# Designing a minibinder for NACHT, LRR and PYD domains-containing protein 1b allele 3-like

The target is this *Myripristis murdjan* protein, or possibly one domain of it.

Target sequence: MSGDRHFVDKYRDALIQKVSLVEPVMGELLNRFVIDQEGYNRVMAQRTNQEKMKELYAGPLNACGPDEKDTFYHILNQLEPYLILELKSTK

Starting binder: SNRRRLSEEEMIEEMRRRYRGHAELFPELVEEEGEEMADNILYGGKDYTFYRFMEEQGITDEEEQERLQREMFAVFEEIVREVLGR

All structures and outcomes here are computed predictions, not measurements.

## Step 1: Glu32Leu/Tyr48Trp

In the starting binder, our first parent, Glu32 forms a salt bridge with target Lys88, and Tyr48 rests against target Tyr82 and Leu83. Would these swaps likely compromise the binder's hold?

Result: Yes, severely, the prediction says. No reliable bound arrangement emerges. Leucine cannot form the salt bridge and tryptophan may be too bulky; either could be responsible.

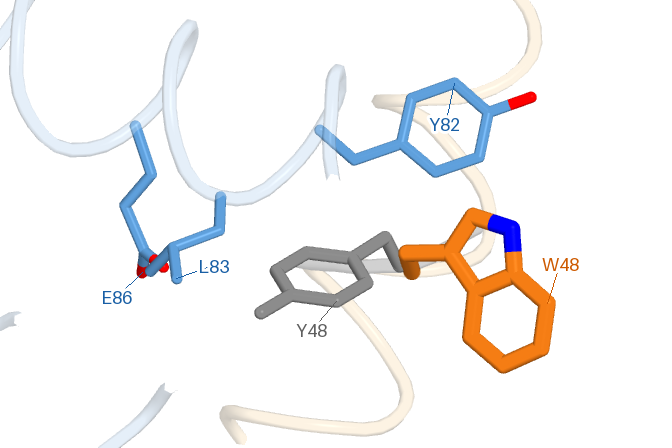
Tyr48Trp overlaid on the parent's pose near target Tyr82, Leu83 and Glu86, with the old side chain gray, the new orange and target residues blue. The close-ups each come from a single predicted structure, whose polar contacts are dashed; the text follows the consensus of the predictions, so the two can differ.

## Step 2: Arg18Tyr/Arg52Tyr

Binder Arg18 has no lasting target contact, while Arg52 lies against target Lys18 despite their shared charge. Is this pair a predicted upgrade?

Result: No, a large downgrade. The model cannot place the binder with confidence. Removing the like charge is not enough, and the contacts leave the loss unexplained.

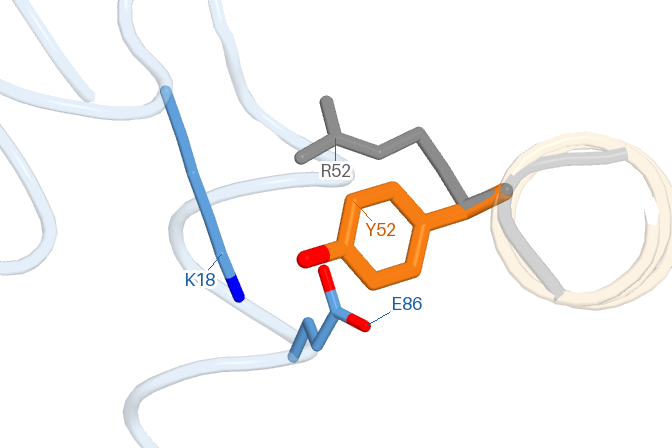
Arg52Tyr overlaid on the parent's pose near target Lys18 and Glu86.

## Step 3: Gly44Ile

Gly44, in the binder's second helix, grazes target Tyr82. Does isoleucine leave predicted binding intact?

Result: No, it impairs it. Ile44 nestles against Tyr82, and binder Arg18 gains a salt bridge to target Glu86. Added contacts need not help: a side chain here may hinder the helix's close approach.

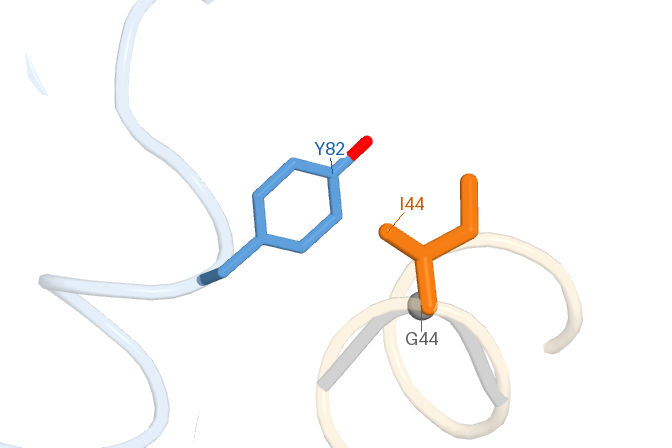
Gly44Ile beside target Tyr82.

## Step 4: His22Leu

His22, in the binder's first helix, leans on target Leu85. Does leucine send predicted binding up, down or flat?

Result: Sharply down. The binding mode becomes uncertain. Leucine seems a natural partner for Leu85, but its branched shape may fit poorly.

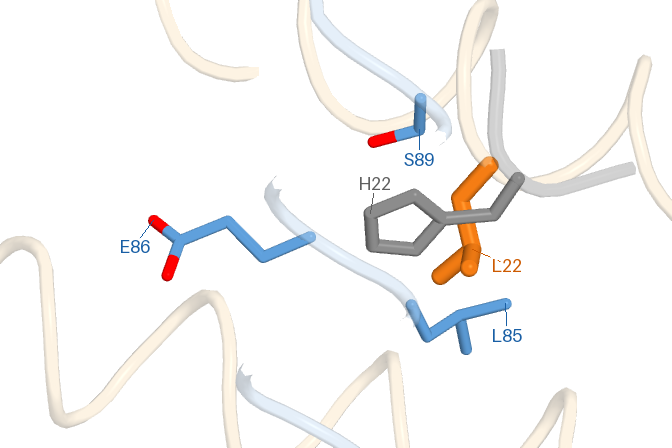
His22Leu near target Leu85, Glu86 and Ser89.

## Step 5: Glu32Asn/Glu33Asp

Binder Glu32 pairs with target Lys88, and Glu33 hydrogen-bonds to target Asn77. Do these swaps tend to improve or spoil predicted binding?

Result: They tend to spoil it. Both replacements only skim their partners, probably because they are shorter and Asn32 lacks a charge.

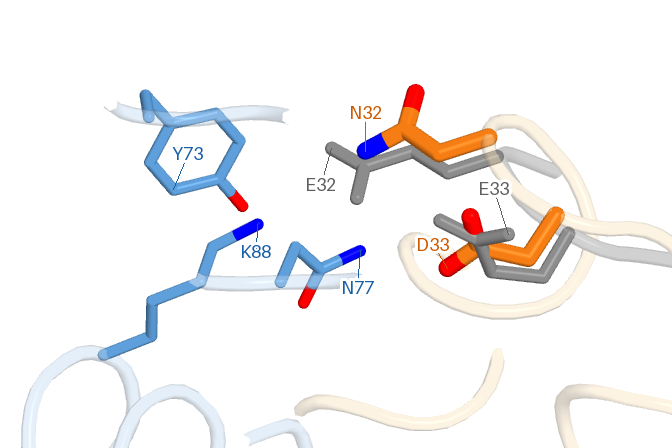
Glu32Asn/Glu33Asp near target Tyr73, Asn77 and Lys88.

## Step 6: Leu25Tyr

Binder Leu25 sits against target Leu85, Lys88 and Ser89. With tyrosine here, would the modelled complex be more or less stable?

Result: More stable, so this becomes the parent. Tyr25 keeps the Lys88 and Ser89 contacts but not Leu85, and binder Glu28 loses its salt bridge to Lys88. A broad ring with a polar tip may better suit this partly polar surface.

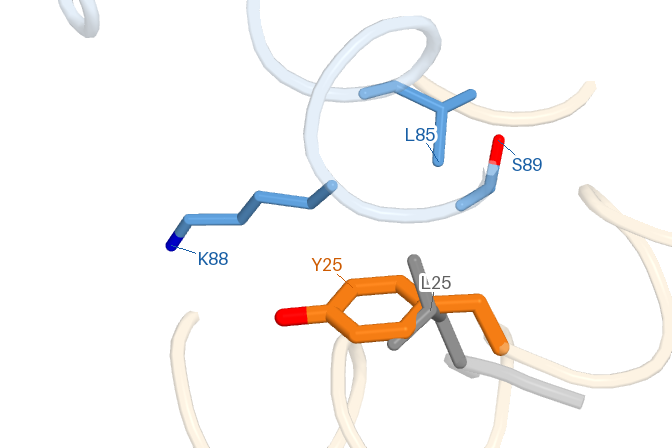
Leu25Tyr near target Leu85, Lys88 and Ser89.

## Step 7: Asn40Phe/Thr49Arg

In the binder's second helix, Asn40 brushes target Tyr82 and Thr49 brushes target Glu86. Would these swaps likely weaken the hold?

Result: Yes, a large loss is predicted. No dependable complex is found. Arginine could in principle pair with Glu86, but either larger side chain may crowd the interface.

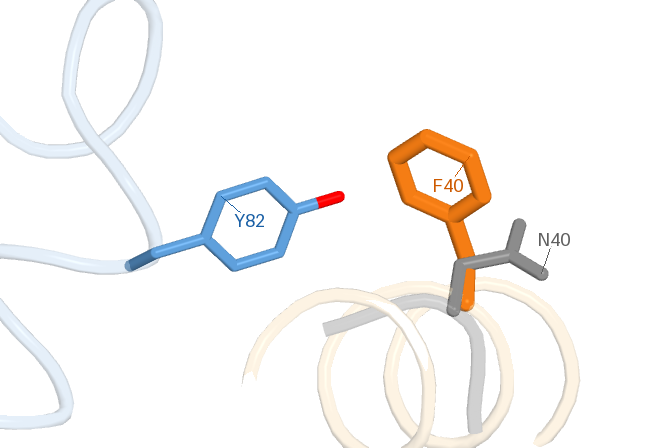
Asn40Phe beside target Tyr82.

## Step 8: His22Met/Gly45Ala

Binder His22 contacts target Leu85, while Gly45 just reaches target Tyr82 and Leu85. Is this pair a predicted upgrade?

Result: Yes, and both swaps carry forward. Met22 lies against Leu85 and Ala45 against Tyr82. Binder Tyr25 and Leu29 also settle onto Leu85, and binder Glu56 no longer sits close to the like-charged target Glu86. Flexible methionine may fit where leucine does not, and alanine may fill a small gap, but their contributions cannot be separated.

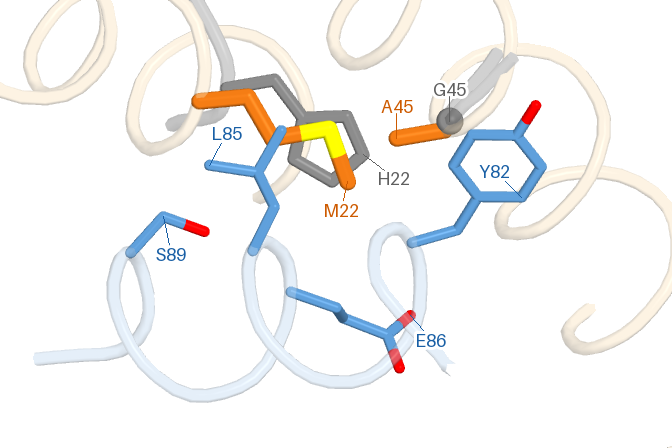
His22Met/Gly45Ala near target Tyr82, Leu85, Glu86 and Ser89.

## Step 9: Arg18Lys

Binder Arg18 now has a glancing contact with target Glu86. Does lysine leave predicted binding intact?

Result: Yes, essentially untouched, and the parent keeps arginine. The lysine forms a salt bridge with Glu86, perhaps gaining little because water competes for both charges.

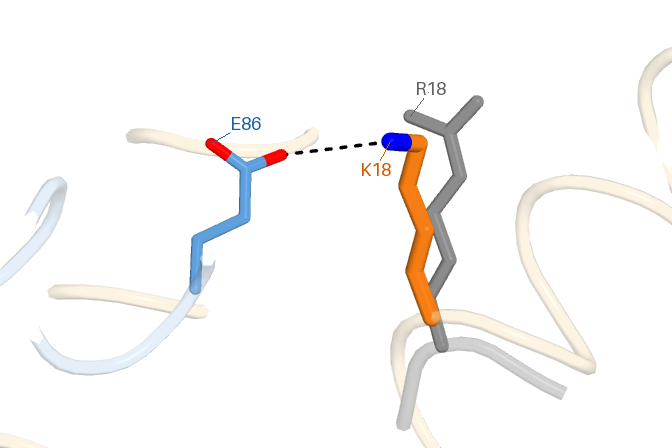
Arg18Lys beside target Glu86.

## Step 10: Leu29Pro/Glu33Phe

Binder Leu29 rests on target Leu85, and Glu33 hydrogen-bonds to target Asn77. Does predicted binding go up, down or stay flat?

Result: Far down. The binder's placement is unresolved. Proline may distort the first helix, and phenylalanine cannot supply the hydrogen bond.

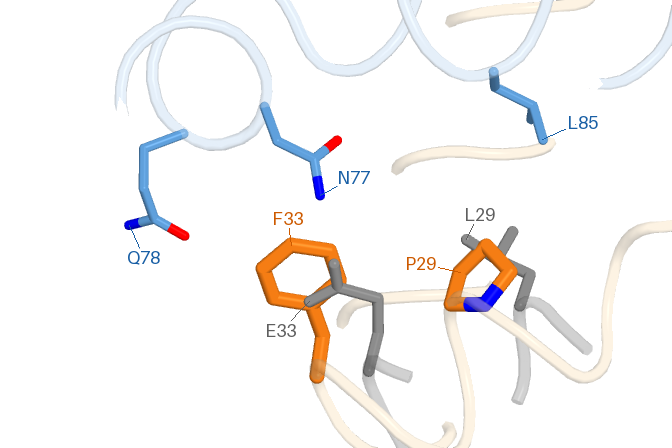
Leu29Pro/Glu33Phe near target Asn77, Gln78 and Leu85.

## Step 11: Asn40Leu/Ala45Phe

Binder Asn40 grazes target Tyr82, while Ala45 sits snugly against it. Do these swaps tend to improve or spoil predicted binding?

Result: They spoil it badly. Leu40 still only grazes Tyr82, while Phe45 spreads across target Tyr82, Leu85 and Glu86. Binder Ile41 trades target Pro81 for Tyr82, Glu33 loses its bond to target Asn77, and Glu56 again nears target Glu86. These shifts suggest that added bulk displaces the binder.

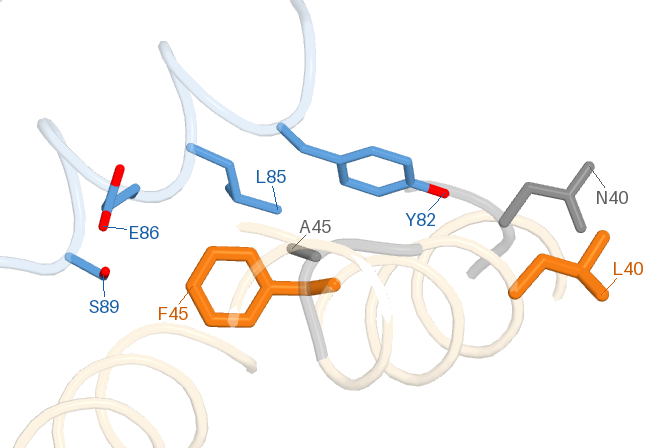
Asn40Leu/Ala45Phe near target Tyr82, Leu85, Glu86 and Ser89.

## Step 12: Leu29Ile/Tyr48Lys

Binder Leu29 touches target Leu85, and Tyr48 covers target Tyr82 and Leu83. Would these swaps make the modelled complex more or less stable?

Result: Much less stable. The model settles on no trustworthy arrangement. Lysine may replace the ring's packing poorly, and isoleucine's branching near the backbone may also cost something.

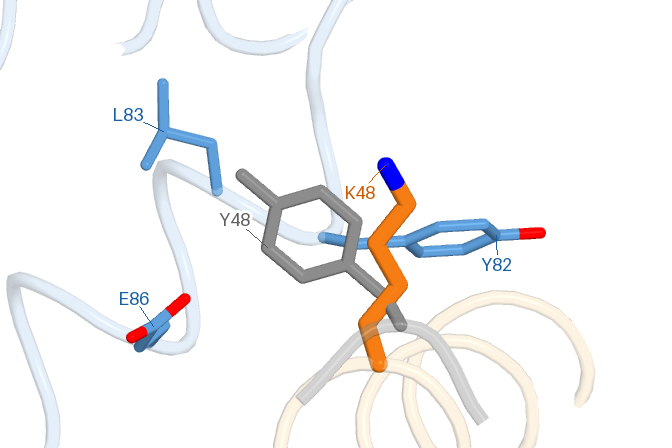
Tyr48Lys near target Tyr82, Leu83 and Glu86.

## Step 13: Gly21Asn/Arg81Ala

Binder Gly21 skims target Ser89, while Arg81, in the third helix, has no lasting target contact. Would these swaps likely compromise the hold?

Result: Unlikely; it is predicted to tighten, giving a new parent. Asn21 lies against target Ser89 and Lys91, and Ala81 makes no steady contact. Asparagine plausibly suits this polar end of the target, though an indirect effect of Ala81 remains possible.

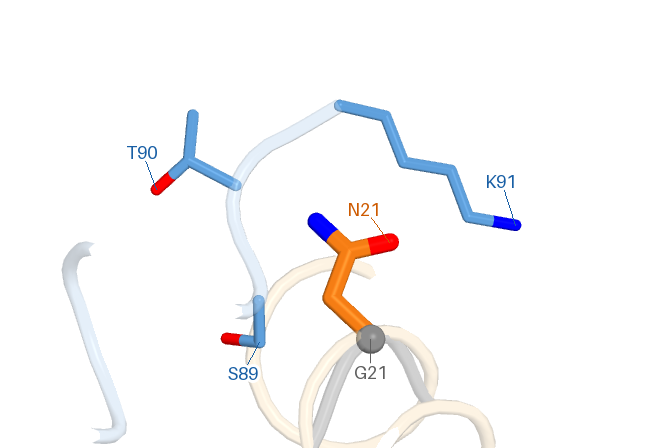
Gly21Asn near target Ser89, Thr90 and Lys91.

## Step 14: Glu32Val/Gly44Glu

Binder Glu32 bridges to target Lys88, and Gly44 lies just by target Tyr82. Is this pair a predicted upgrade?

Result: No, a steep downgrade. No convincing bound structure appears. Valine gives up the charge pair, while glutamate may crowd Tyr82.

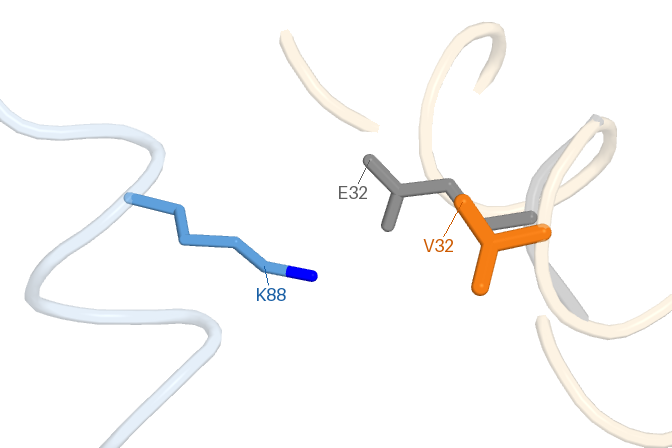
Glu32Val overlaid on the parent's pose near target Lys88.

## Step 15: Glu24Phe/Ala45Leu

Binder Glu24 forms a salt bridge with target Lys91, and Ala45 abuts target Tyr82. Do these swaps leave predicted binding intact?

Result: No, they greatly impair it. Where the binder sits becomes unclear. The missing charge, the extra bulk at position 45, or both could explain this.

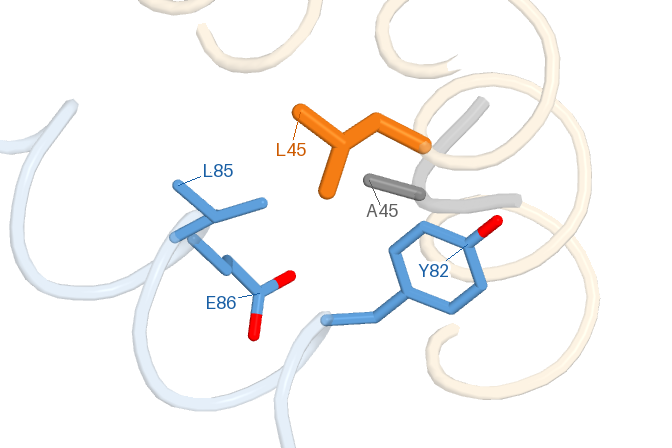
Ala45Leu near target Tyr82, Leu85 and Glu86.

## Step 16: Asn21Gly/Met22His

Binder Asn21 contacts target Ser89 and Lys91, and Met22 contacts target Leu85. Do the starting residues send predicted binding up, down or flat?

Result: Down. His22 still meets Leu85, but Gly21 hardly reaches Ser89, and binder Glu24 loses its bridge to Lys91. This supports Asn21 and Met22 as a pair without showing which matters more.

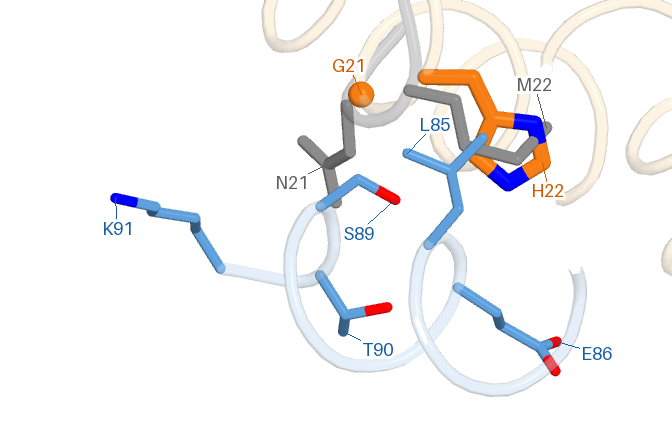
Asn21Gly/Met22His near target Leu85, Glu86, Ser89, Thr90 and Lys91.

## Step 17: Gly44Leu

Binder Gly44 makes only light contact with target Tyr82. Does leucine tend to improve or spoil predicted binding?

Result: It spoils it severely, leaving no reliable placement. With isoleucine also losing as a lone swap, this position probably has little room.

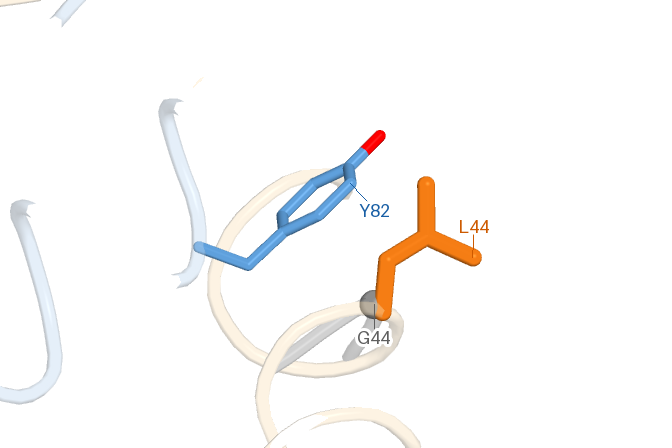
Gly44Leu beside target Tyr82.

## Step 18: Arg18Lys/Thr49Ser

Binder Arg18 and Thr49 both brush target Glu86. Would these swaps make the modelled complex more or less stable?

Result: More stable, and both are kept. Binder Lys18 forms a salt bridge with Glu86, despite lying near the target's own Lys18, and Ser49 hydrogen-bonds to Glu86. Binder Met22 also reaches Glu86, and binder Glu56 pairs with target Lys18. Since Arg18Lys alone was neutral in an earlier parent, the gain may come from serine or from the combination.

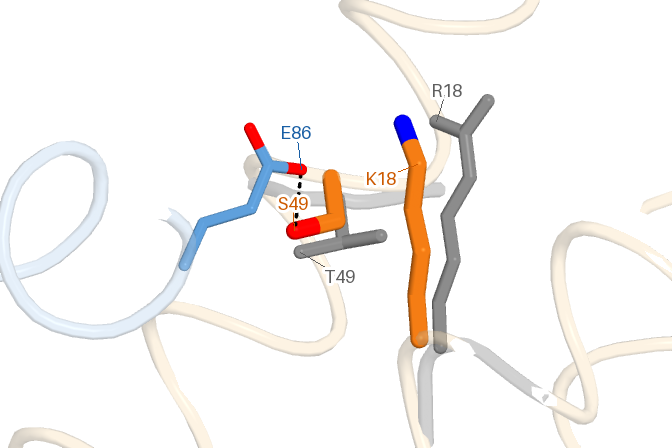
Arg18Lys/Thr49Ser beside target Glu86.

## The final design

The best design carries Arg18Lys/Gly21Asn/His22Met/Leu25Tyr/Gly45Ala/Thr49Ser/Arg81Ala. It is predicted to bind far better than the start, with a confidently modelled interface.

Final binder: SNRRRLSEEEMIEEMRRKYRNMAEYFPELVEEEGEEMADNILYGAKDYSFYRFMEEQGITDEEEQERLQREMFAVFEEIVAEVLGR

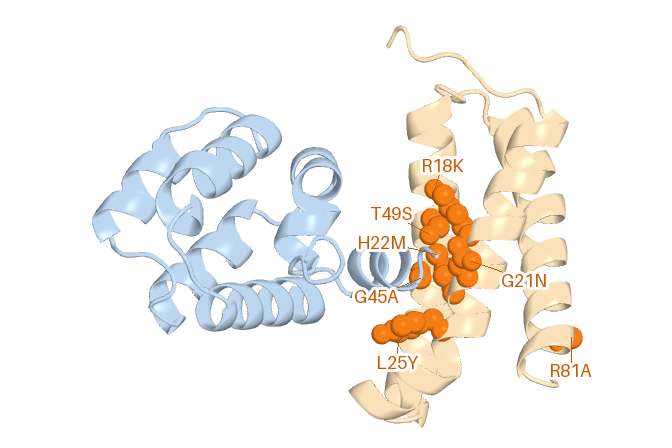
The final complex, with the target pale blue, the binder pale orange and side chains that differ from the start as orange spheres.

## What this target wants

The predictions favor nonpolar packing around target Leu85, supplied by binder Met22, Tyr25, Leu29 and Ile41. Tyr25 also covers target Lys88 and Ser89, with polar Asn21 alongside Ser89. Against target Tyr82, they favor small residues at binder positions 44 and 45, glycine and alanine, and the ring of Tyr48, which also meets target Leu83.

Around this patch, they favor matched polar partners. Binder glutamates 24, 32, 33 and 56 meet target Lys91, Lys88, Asn77 and Lys18, respectively. Binder Lys18 and Ser49 engage target Glu86, and binder Arg52 hydrogen-bonds to the backbone of target Gln17.

The predictions disfavor bulk at binder position 44 and leucine at 22. On the weaker evidence of paired swaps, they also disfavor enlarging 40, 45 or 49, replacing Leu29, Tyr48 or Arg52, and shortening or neutralizing glutamates 24, 32 and 33.